# Side-chain changes in a minibinder against a Corynebacterium YbjN domain-containing protein

The binder covers a surface of the Corynebacterium YbjN domain-containing protein that is built mainly from β-strands. Nonpolar side chains make up much of this surface, alongside a lysine, a histidine and polar residues on the strands and adjoining loops. The binder is a helical protein of 85 residues.

Target sequence: MGLFGKKKPTLREASVESIGEALSSLGLSCSQLSTGGLLTKVNGVPIYIVDQDTNIGIGGMIQARQPKAEDLNWISDFNNRALWPVVFRVDQETASVIHAEHRIIKGVAYSEAQLRDEAELGVLIVADTLLRYSEEHPQ

Starting binder sequence: NAFLKDLLELAKKGIEEGDPDLADAAFTLFIYKAIEDGPQESADLVKEVKKIVDENSDKPEAEQYKIAYEANKEQIDDLLEILKQ

Co-folded model of the target and the binder:
């Protein structure tokens, strides 16, 4: 019996499966990756959902559109204003990417409603962040 | 590079089954992930895709990547064989 005699919600850990079920309950269609992850698209932004051992990563990328110094300033300003998602830049010889990722801790039990909220938050803030970057820095 | 192989396979499936949203999501993520930490064998494809995307900057981004995919079908199939090994 739970506190105050109320019915306790069913609790489960965050996983690719439980996040995918949560997104499906919100009407979002996901495709299965053979390695166990999911792929979807939110507001035109491709989003992956993958198991990263300690967390579930919900993320996306876009090709970097500015010199490194300007993108690092944008990322710094973003981090001063927002707790989520994690945003970073990766540089390679031929190109660079801006990567945004929301991370959901696996070692905590969640209700069904909490998983829906975390999953929805994750896909929306990653998509919004990458759309803002794209809109502010047109090709 | 199991993730890269999966993304490229899904992109091909999306093209073959006429699912443009799947094709777009999978291929663009494949290219971005290949840029981020892809193997050397993907470098020529990434360079060619970037060239085509830049040449079509007047079009929506999804259309840019669709054009790039279609222009490189043979190279993509060759890369998939390499990634399976």
């Amino acid at each position: 019996m739970g506190l105050f005699g109320k019915k306790k919600p069913t609790l489960r850990e965050a996983s690719v499966e439980s996040i995918g079920e949560a997104l499906s309950s919100l009407g979002l269609s996901c495709s299965q990756l053979s390695t166990g992850g999911l792929l979807t698209k939110v507001n035109g932004v491709p989003i992956y959902i993958v198991d990263q051992d300690t967390n579930i990563g919900i993320g996306g990328m876009i090709q970097a559109r500015q010199p490194k110094a300007e993108d690092l300033n944008w990322i710094s300003d973003f981090n001063n204003r927002a707790l989520w998602p994690v945003v970073f830049r990766v540089d390679q010889e031929t190109a660079s990417v801006i990567h945004a990722e929301h991370r959901i801790i696996k070692g905590v039990a969640y209700s069904e409603a909490q998983l829906r909220d975390e999953a929805e938050l994750g896909v929306l803030i990653v998509a919004d962040t990458l759309l803002r970057y794209s809109e502010e820095h047109p090709q | 590079n199991a993730f890269l192989k999966d993304l490229l396979e899904l992109a091909k499936k999306g093209i073959e089954e006429g699912d443009p949203d799947l094709a777009d999501a999978a291929f663009t993520l494949f290219i971005y992930k290949a840029i981020e930490d892809g193997p050397q064998e993907s470098a020529d494809l990434v360079k060619e895709v970037k060239k085509i995307v830049d040449e079509n900057s007047d079009k929506p981004e999804a259309e840019q990547y669709k054009i790039a995919y279609e222009a490189n079908k043979e190279q993509i199939d060759d890369l998939l064989e390499i990634l399976k090994q």

In the starting model, binder helix 1 lies against target Leu33, Ser34, Thr35 and Tyr48, while helix 2 runs from target Lys41 past Pro46 and Met61 to Val97 and His99. All structures and outcomes are computational, with each verdict coming from a prediction and none from an assay. Each round modifies the parent, meaning the best design so far. Residues belong to the binder unless assigned to the target.

## 1. p.Leu29Glu

Leu29, in helix 2, rests against target Leu39, Pro46 and Tyr48. The binder with p.Leu29Glu is predicted to underperform the parent by a wide margin and is dropped. The model finds no reliable placement for it, probably because burying a carboxylate in this nonpolar patch strips away its water without supplying a countercharge.

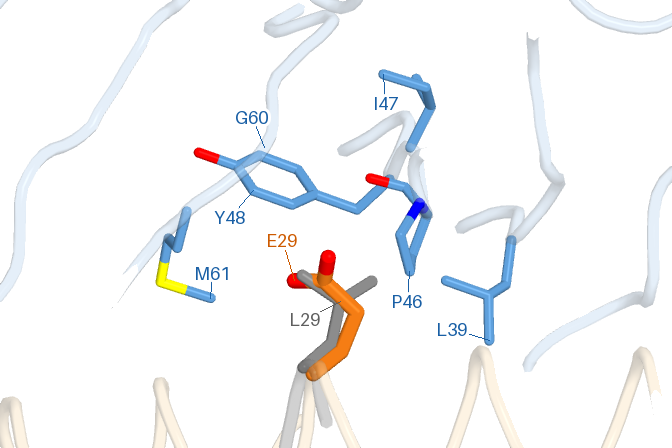
Close-up of p.Leu29Glu, with the old side chain in gray, the new one in orange and target residues, including Leu39, Pro46, Tyr48 and Met61, in blue. Dashes in these pictures mark polar contacts in a single prediction; a bond that most other predictions lack is treated as absent in the text.

## 2. p.Tyr32Leu

Tyr32, in helix 2, lies over target Met61, Ile62 and Gln63. The p.Tyr32Leu variant is predicted to leave the binder better able to bind the target, and it becomes the parent. Leucine reaches the same residues, so an aromatic ring appears dispensable here, although the contacts do not explain the gain.

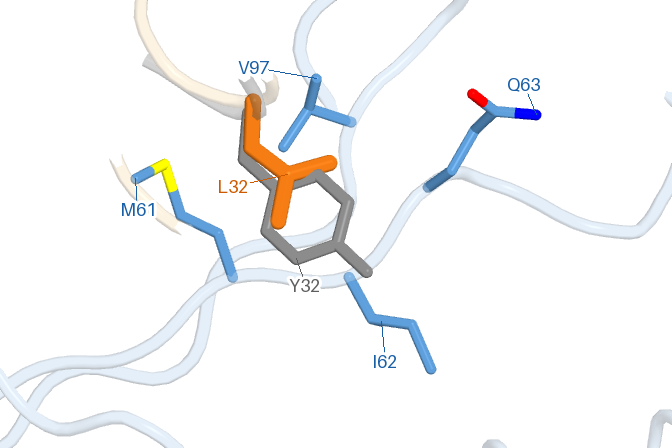
The p.Tyr32Leu change beside target Met61, Ile62, Gln63 and Val97.

## 3. p.Ile76Leu

Ile76, in helix 4, has no persistent contact with the target. Under p.Ile76Leu, interaction is expected to be favoured, and the change is retained. Leu76 also stays off the interface, but Lys5 and Glu9 gain hydrogen bonds to target Ser34 as Asp6 loses its bond to that residue's backbone. Repacking within the binder may adjust how helix 1 meets the loop.

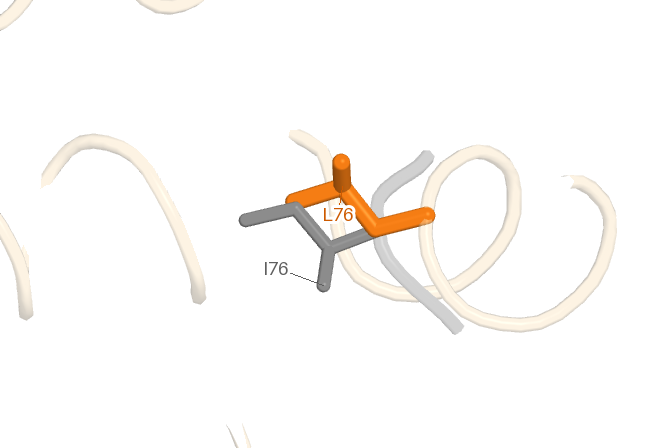
The p.Ile76Leu change, with no target residue near enough to be drawn.

## 4. p.Phe3Met

Phe3, in helix 1, nestles against target Leu33, Tyr48 and Val50. The computed effect of p.Phe3Met is strongly unfavourable for binding, so phenylalanine stays. Methionine touches only target Tyr48, and other contacts along the helix shift, including loss of the Glu9 bond to target Ser34. A narrow, flexible chain probably covers this patch less well than a broad ring.

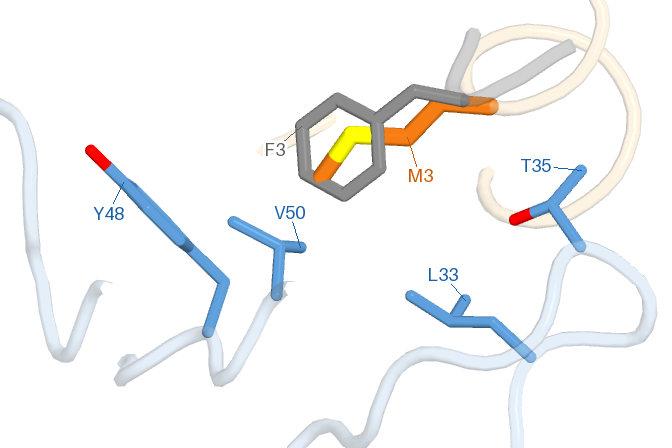
The p.Phe3Met change among target Leu33, Thr35, Tyr48 and Val50.

## 5. p.Leu32Phe/p.Glu36Asp/p.Gln75Arg

Leu32 contacts target Met61, Ile62 and Gln63. Glu36, further along helix 2, touches target Val90 and hydrogen-bonds to target His99 and, through backbone, Gln92. Gln75 in helix 4 is off the interface. The combined variant is predicted to fall far short of the parent and is discarded.

Phe32 keeps the same partners, while Asp36 keeps the hydrogen bonds but no longer packs against target His99. Leu29 also loses target Met61. The shorter acid or the bulkier ring could disturb helix 2, but the changes cannot be judged separately.

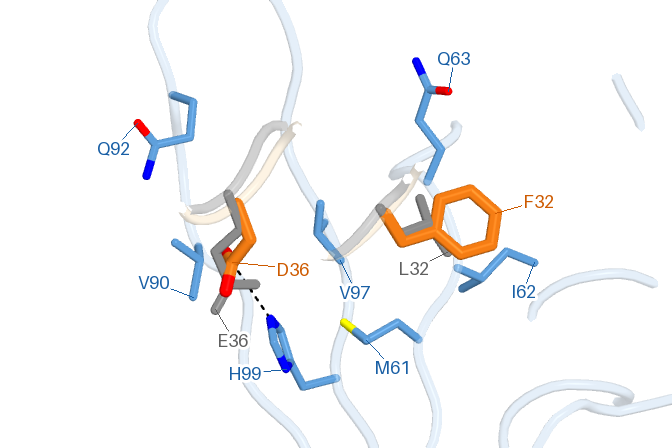
The p.Leu32Phe/p.Glu36Asp changes with target Met61, Ile62, Gln63, Val90, Gln92 and His99.

## 6. p.Ala2Lys

Ala2, near the start of helix 1, touches target Thr35. As modelled, p.Ala2Lys leaves the binder about as able to bind as before, and it is not adopted. Lysine keeps that contact, its charged end presumably reaching into solvent.

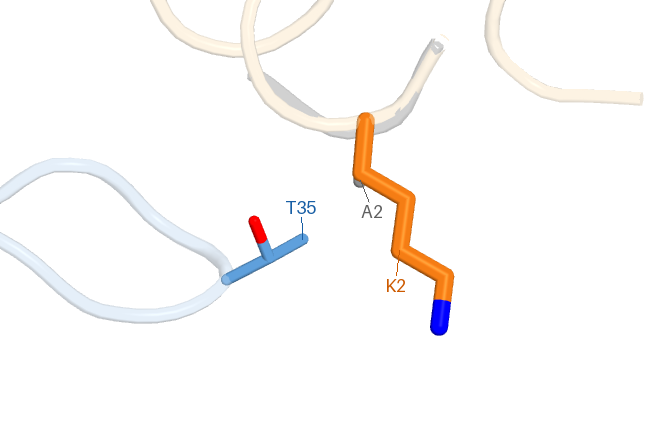
The p.Ala2Lys change next to target Thr35.

## 7. p.Ala2Leu/p.Lys5His/p.Asp6His

In helix 1, Ala2 touches target Thr35 and Lys5 hydrogen-bonds to target Ser34. Asp6 lies against target Leu33 and bonds to target Ser34 and Thr35, including the latter's backbone. Under these changes, interaction is expected to be strongly disfavoured, and the parent stands. No dependable binding arrangement emerges. Disruption of the polar network at this loop is a plausible cause, though no single change is isolated.

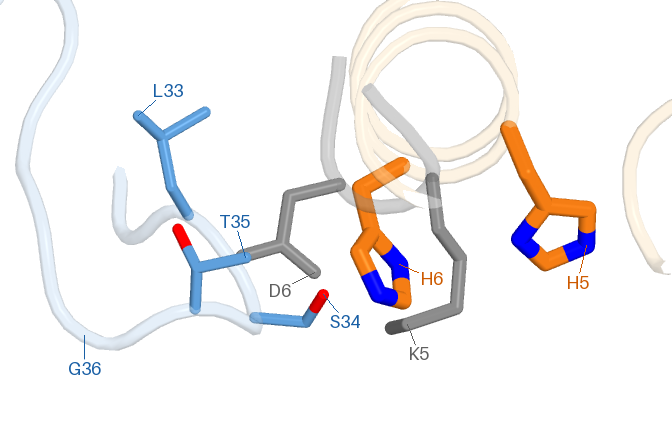
The p.Lys5His/p.Asp6His changes beside target Leu33, Ser34, Thr35 and Gly36.

## 8. p.Asp6Pro

This round changes only Asp6, the hydrogen-bond partner of target Ser34 and Thr35. The predicted effect of p.Asp6Pro is highly unfavourable for binding, so aspartate is kept. Proline touches target Leu33 and Thr35 without those bonds, and Lys5 loses its bond to target Ser34. The missing carboxylate probably matters, and proline, lacking a backbone NH, may also distort the helix.

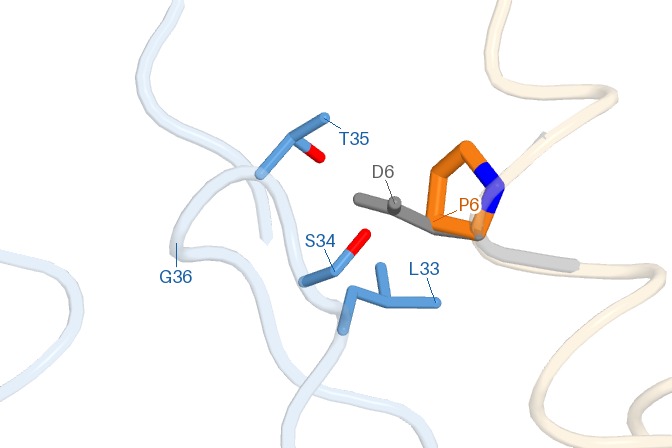
The p.Asp6Pro change beside target Leu33, Ser34, Thr35 and Gly36.

## 9. p.Leu32Thr

Leu32 spans target Met61, Ile62 and Gln63. The binder with p.Leu32Thr is predicted to bind less well than the parent and is set aside. Threonine exchanges target Gln63 for Val97, while Phe3 loses target Val50 and Leu7 loses target Leu39. A short, polar, β-branched residue likely suits both this surface and the helix less well.

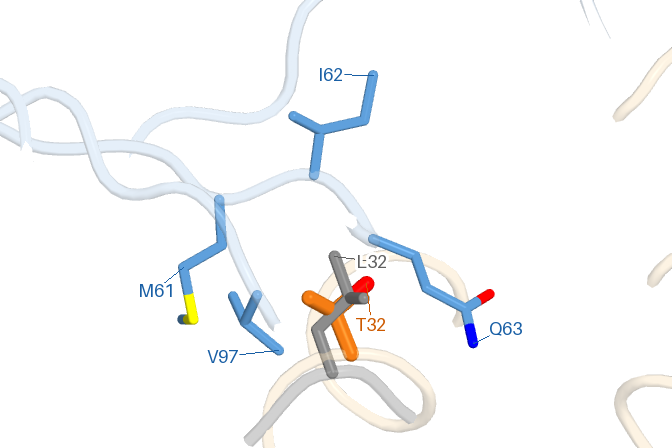
The p.Leu32Thr change with target Met61, Ile62, Gln63 and Val97.

## 10. p.Pro39Asn

Pro39 sits in the loop after helix 2, without lasting target contact. The p.Pro39Asn variant is expected to make the binder better able to bind, and it is carried forward. Asn39 gains no partner, but Leu10 and Leu22 now meet target Ser31, and Ile35 meets target Val97. Helix 1 gives up some packing on target Leu33, Leu39 and Val50. A more flexible loop may let the helices settle differently.

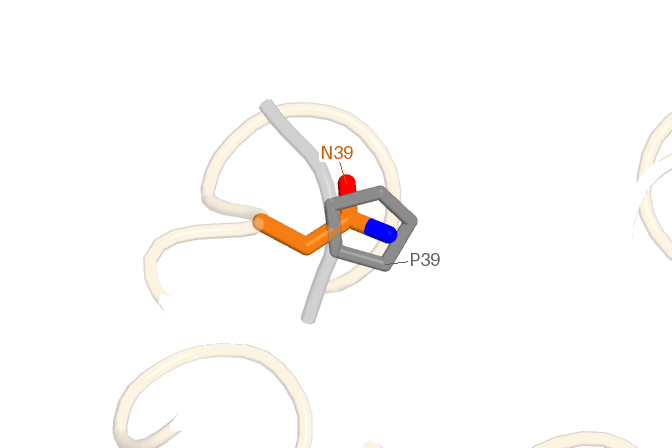
The p.Pro39Asn change, with the old binder superposed on the new pose and no target residue close enough to show.

## 11. p.Glu74Lys

Glu74, in helix 4, lies outside the interface. Under p.Glu74Lys, interaction is predicted to be essentially unaffected, and the parent is retained. Lys74 likewise finds no steady partner, which probably explains why the charge reversal is tolerated.

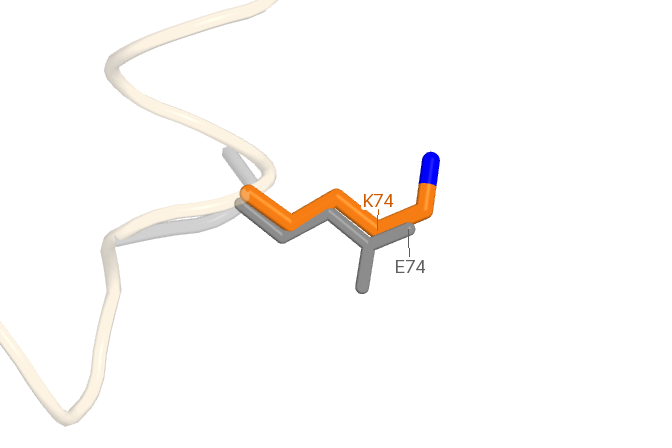
The p.Glu74Lys change, with no target residue within drawing range.

## 12. p.Leu29Tyr

In the current parent, Leu29 contacts target Leu39, Pro46, Tyr48 and Met61. The modelled effect of p.Leu29Tyr is a large loss in binding, and leucine stays. Tyrosine loses target Pro46, Phe3 loses target Tyr48 and Asp6 loses target Leu33, although new contacts appear, such as a Lys47 bond to target Gln63. As with glutamate, the patch seems poorly suited to a polar tip, and the ring may also be too bulky.

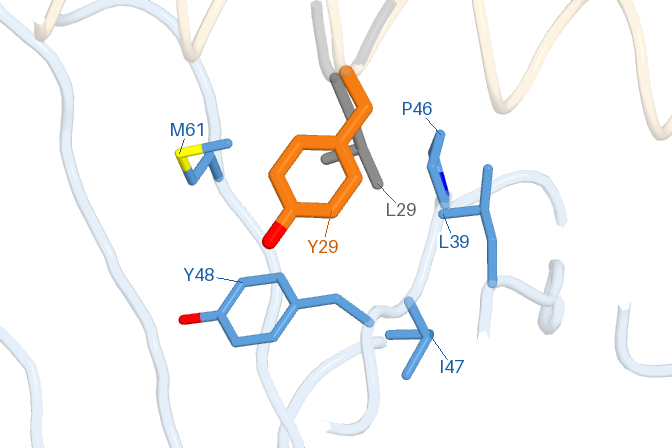
The p.Leu29Tyr change among target Leu39, Pro46, Ile47, Tyr48 and Met61.

## 13. p.Leu32Tyr

This change restores the starting residue where Leu32 meets target Met61, Ile62 and Gln63. The binder with p.Leu32Tyr is predicted to roughly match the parent, which remains in place. Tyrosine keeps those partners, Ile35 gains target Gln63 and Ser96, and Leu10 regains target Leu33, while Leu29 loses target Met61. Leucine's advantage in round 2 thus appears to depend on the rest of the binder.

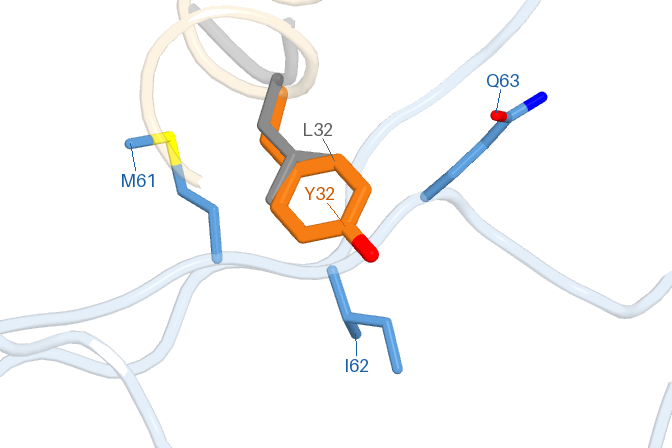
The p.Leu32Tyr change against target Met61, Ile62 and Gln63.

## 14. p.Glu16Lys/p.Leu32Tyr/p.Glu41Asp

Glu16 in helix 1 and Glu41 in helix 3 have no regular target partners, whereas Leu32 covers target Met61 to Gln63. The combined variant is expected to leave the binder about equally able to bind and is not kept. Tyr32 holds the same contacts, and Lys16 and Asp41 stay off the interface. Added packing by Lys33 and Ile35 may offset the loss of Glu36 packing against target His99.

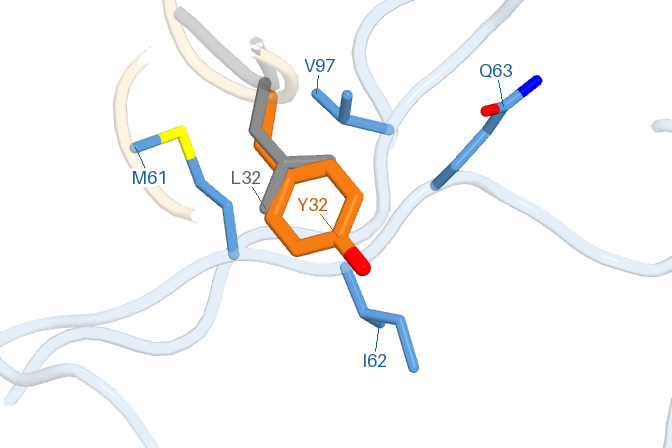
The p.Leu32Tyr change of this variant beside target Met61, Ile62, Gln63 and Val97.

## 15. p.Ile35Glu

Ile35, late in helix 2, leans on target Ala95 and Val97. Under p.Ile35Glu, the computed interaction is little changed, and isoleucine remains. Glutamate keeps only target Ala95. This position is probably exposed enough for a charge to stay hydrated, unlike position 29.

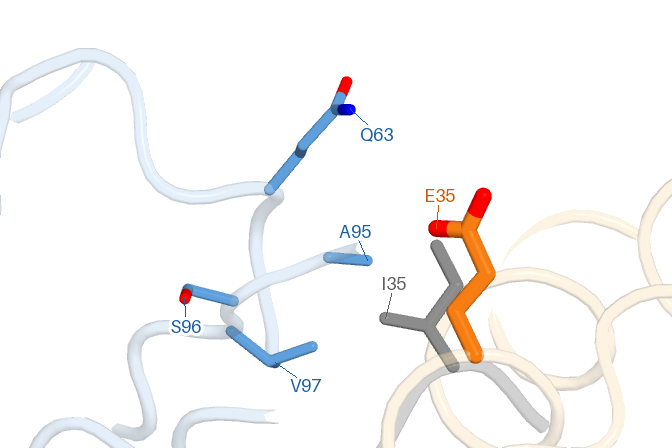
The p.Ile35Glu change near target Gln63, Ala95, Ser96 and Val97.

## 16. p.Lys5Asn/p.Asp6Ile/p.Glu36Ser

Lys5 bonds to target Ser34, Asp6 to target Ser34 and Thr35, and Glu36 engages target Val90, Gln92 and His99. The predicted effect of the combination is unfavourable for binding, and it is dropped.

Asn5 loses contact, Ile6 merely grazes target Gly37, and the salt bridge from Asp21 to target Lys41 disappears. Ser36 preserves the hydrogen bonds but packs against target Val97 instead. The lost loop bonds would fit rounds 7 and 8 as a cause, although each change's share is unresolved.

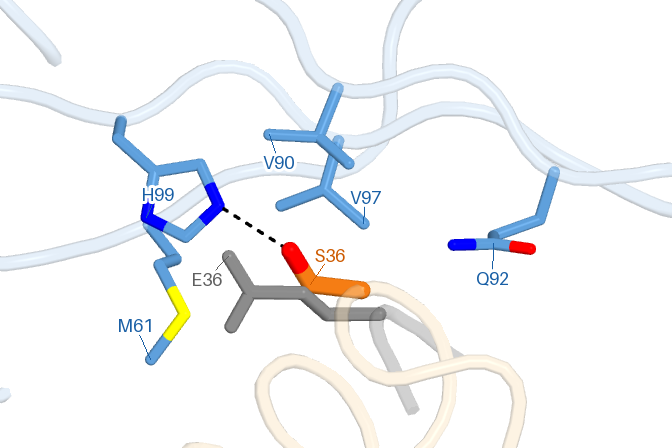
The p.Glu36Ser change with target Met61, Val90, Gln92, Val97 and His99.

## 17. p.Asp21Ile

Asp21, early in helix 2, forms a salt bridge with target Lys41. The binder with p.Asp21Ile is expected to underperform the parent, so aspartate stays. Isoleucine only brushes the lysine, and loss of the charge pair is the likely cost.

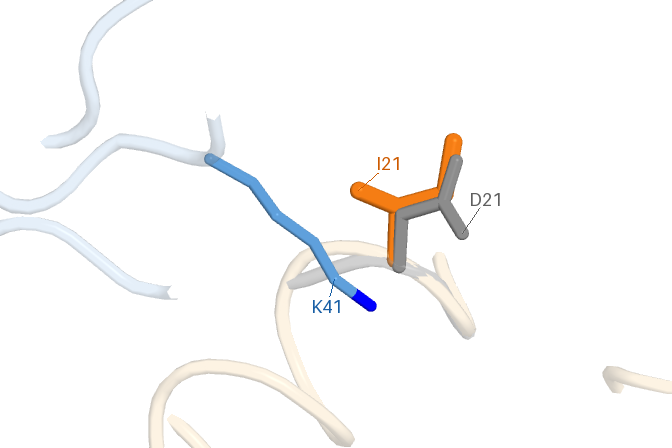
The p.Asp21Ile change next to target Lys41.

## 18. p.Gly14Ala/p.Glu16Lys/p.Leu32Tyr

Gly14 and Glu16, in helix 1, make no sustained target contact, while Leu32 meets target Met61, Ile62 and Gln63. The combined variant is predicted to leave the binder better able to bind, and all three changes are kept.

Ala14 and Lys16 remain off the interface, and Tyr32 keeps leucine's partners. Lys33 gains target Met61 and Ile35 gains target Gln63 and Ser96, while helix 2 loses some packing on target Leu39 and Pro46. Comparison with round 14 points tentatively to Ala14, which may stabilise the helix, but that change is never tested alone.

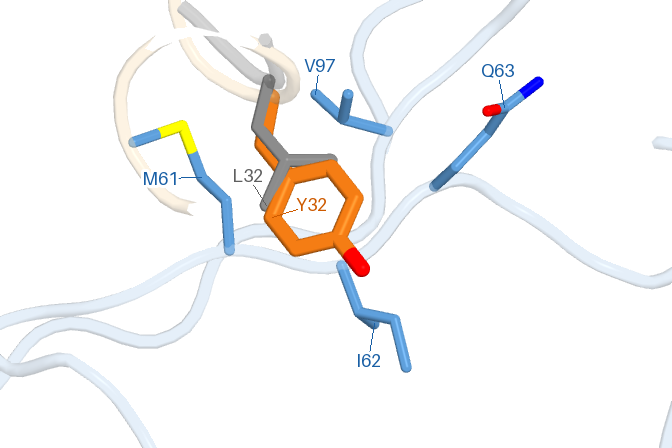
The p.Leu32Tyr change of this variant against target Met61, Ile62, Gln63 and Val97.

## The resulting design

The best design comes from round 18 and is predicted to bind far better than the starting binder, with a confidently modelled interface. It carries p.Gly14Ala/p.Glu16Lys/p.Pro39Asn/p.Ile76Leu, position 32 having returned to tyrosine.

Final binder sequence: NAFLKDLLELAKKAIKEGDPDLADAAFTLFIYKAIEDGNQESADLVKEVKKIVDENSDKPEAEQYKIAYEANKEQLDDLLEILKQ

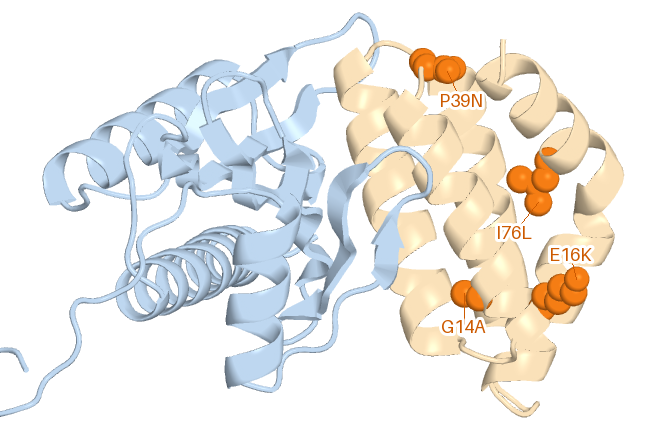
The whole final complex, with the target in pale blue, the binder in pale orange and side chains that differ from the start as orange spheres.

## What the target wants from a binder

None of the net changes contacts the target steadily, so the predictions seem to favour keeping the interface side chains while adjusting the helices and loop that position them.

On the strands, they favour well-fitted hydrophobic groups: phenylalanine at position 3 against target Leu33, Tyr48 and Val50, leucine at 29 against target Tyr48 and Met61, and leucine or tyrosine at 32 across target Met61 to Gln63. Around these, they favour Asp6 bonding to target Ser34 and Thr35, supported by Lys5 and Glu9, and Asp21 pairing with target Lys41 alongside Asp24. Glu36 links to target Gln92 and His99, although its own contribution is not isolated. Positions 2, 35 and 74 tolerate the charged residues tried.

The predictions argue against a negative charge or a bulky polar ring at 29, a flexible chain in place of the ring at 3, a small polar residue at 32, and changes that remove the loop hydrogen bonds at 6 or the salt bridge at 21.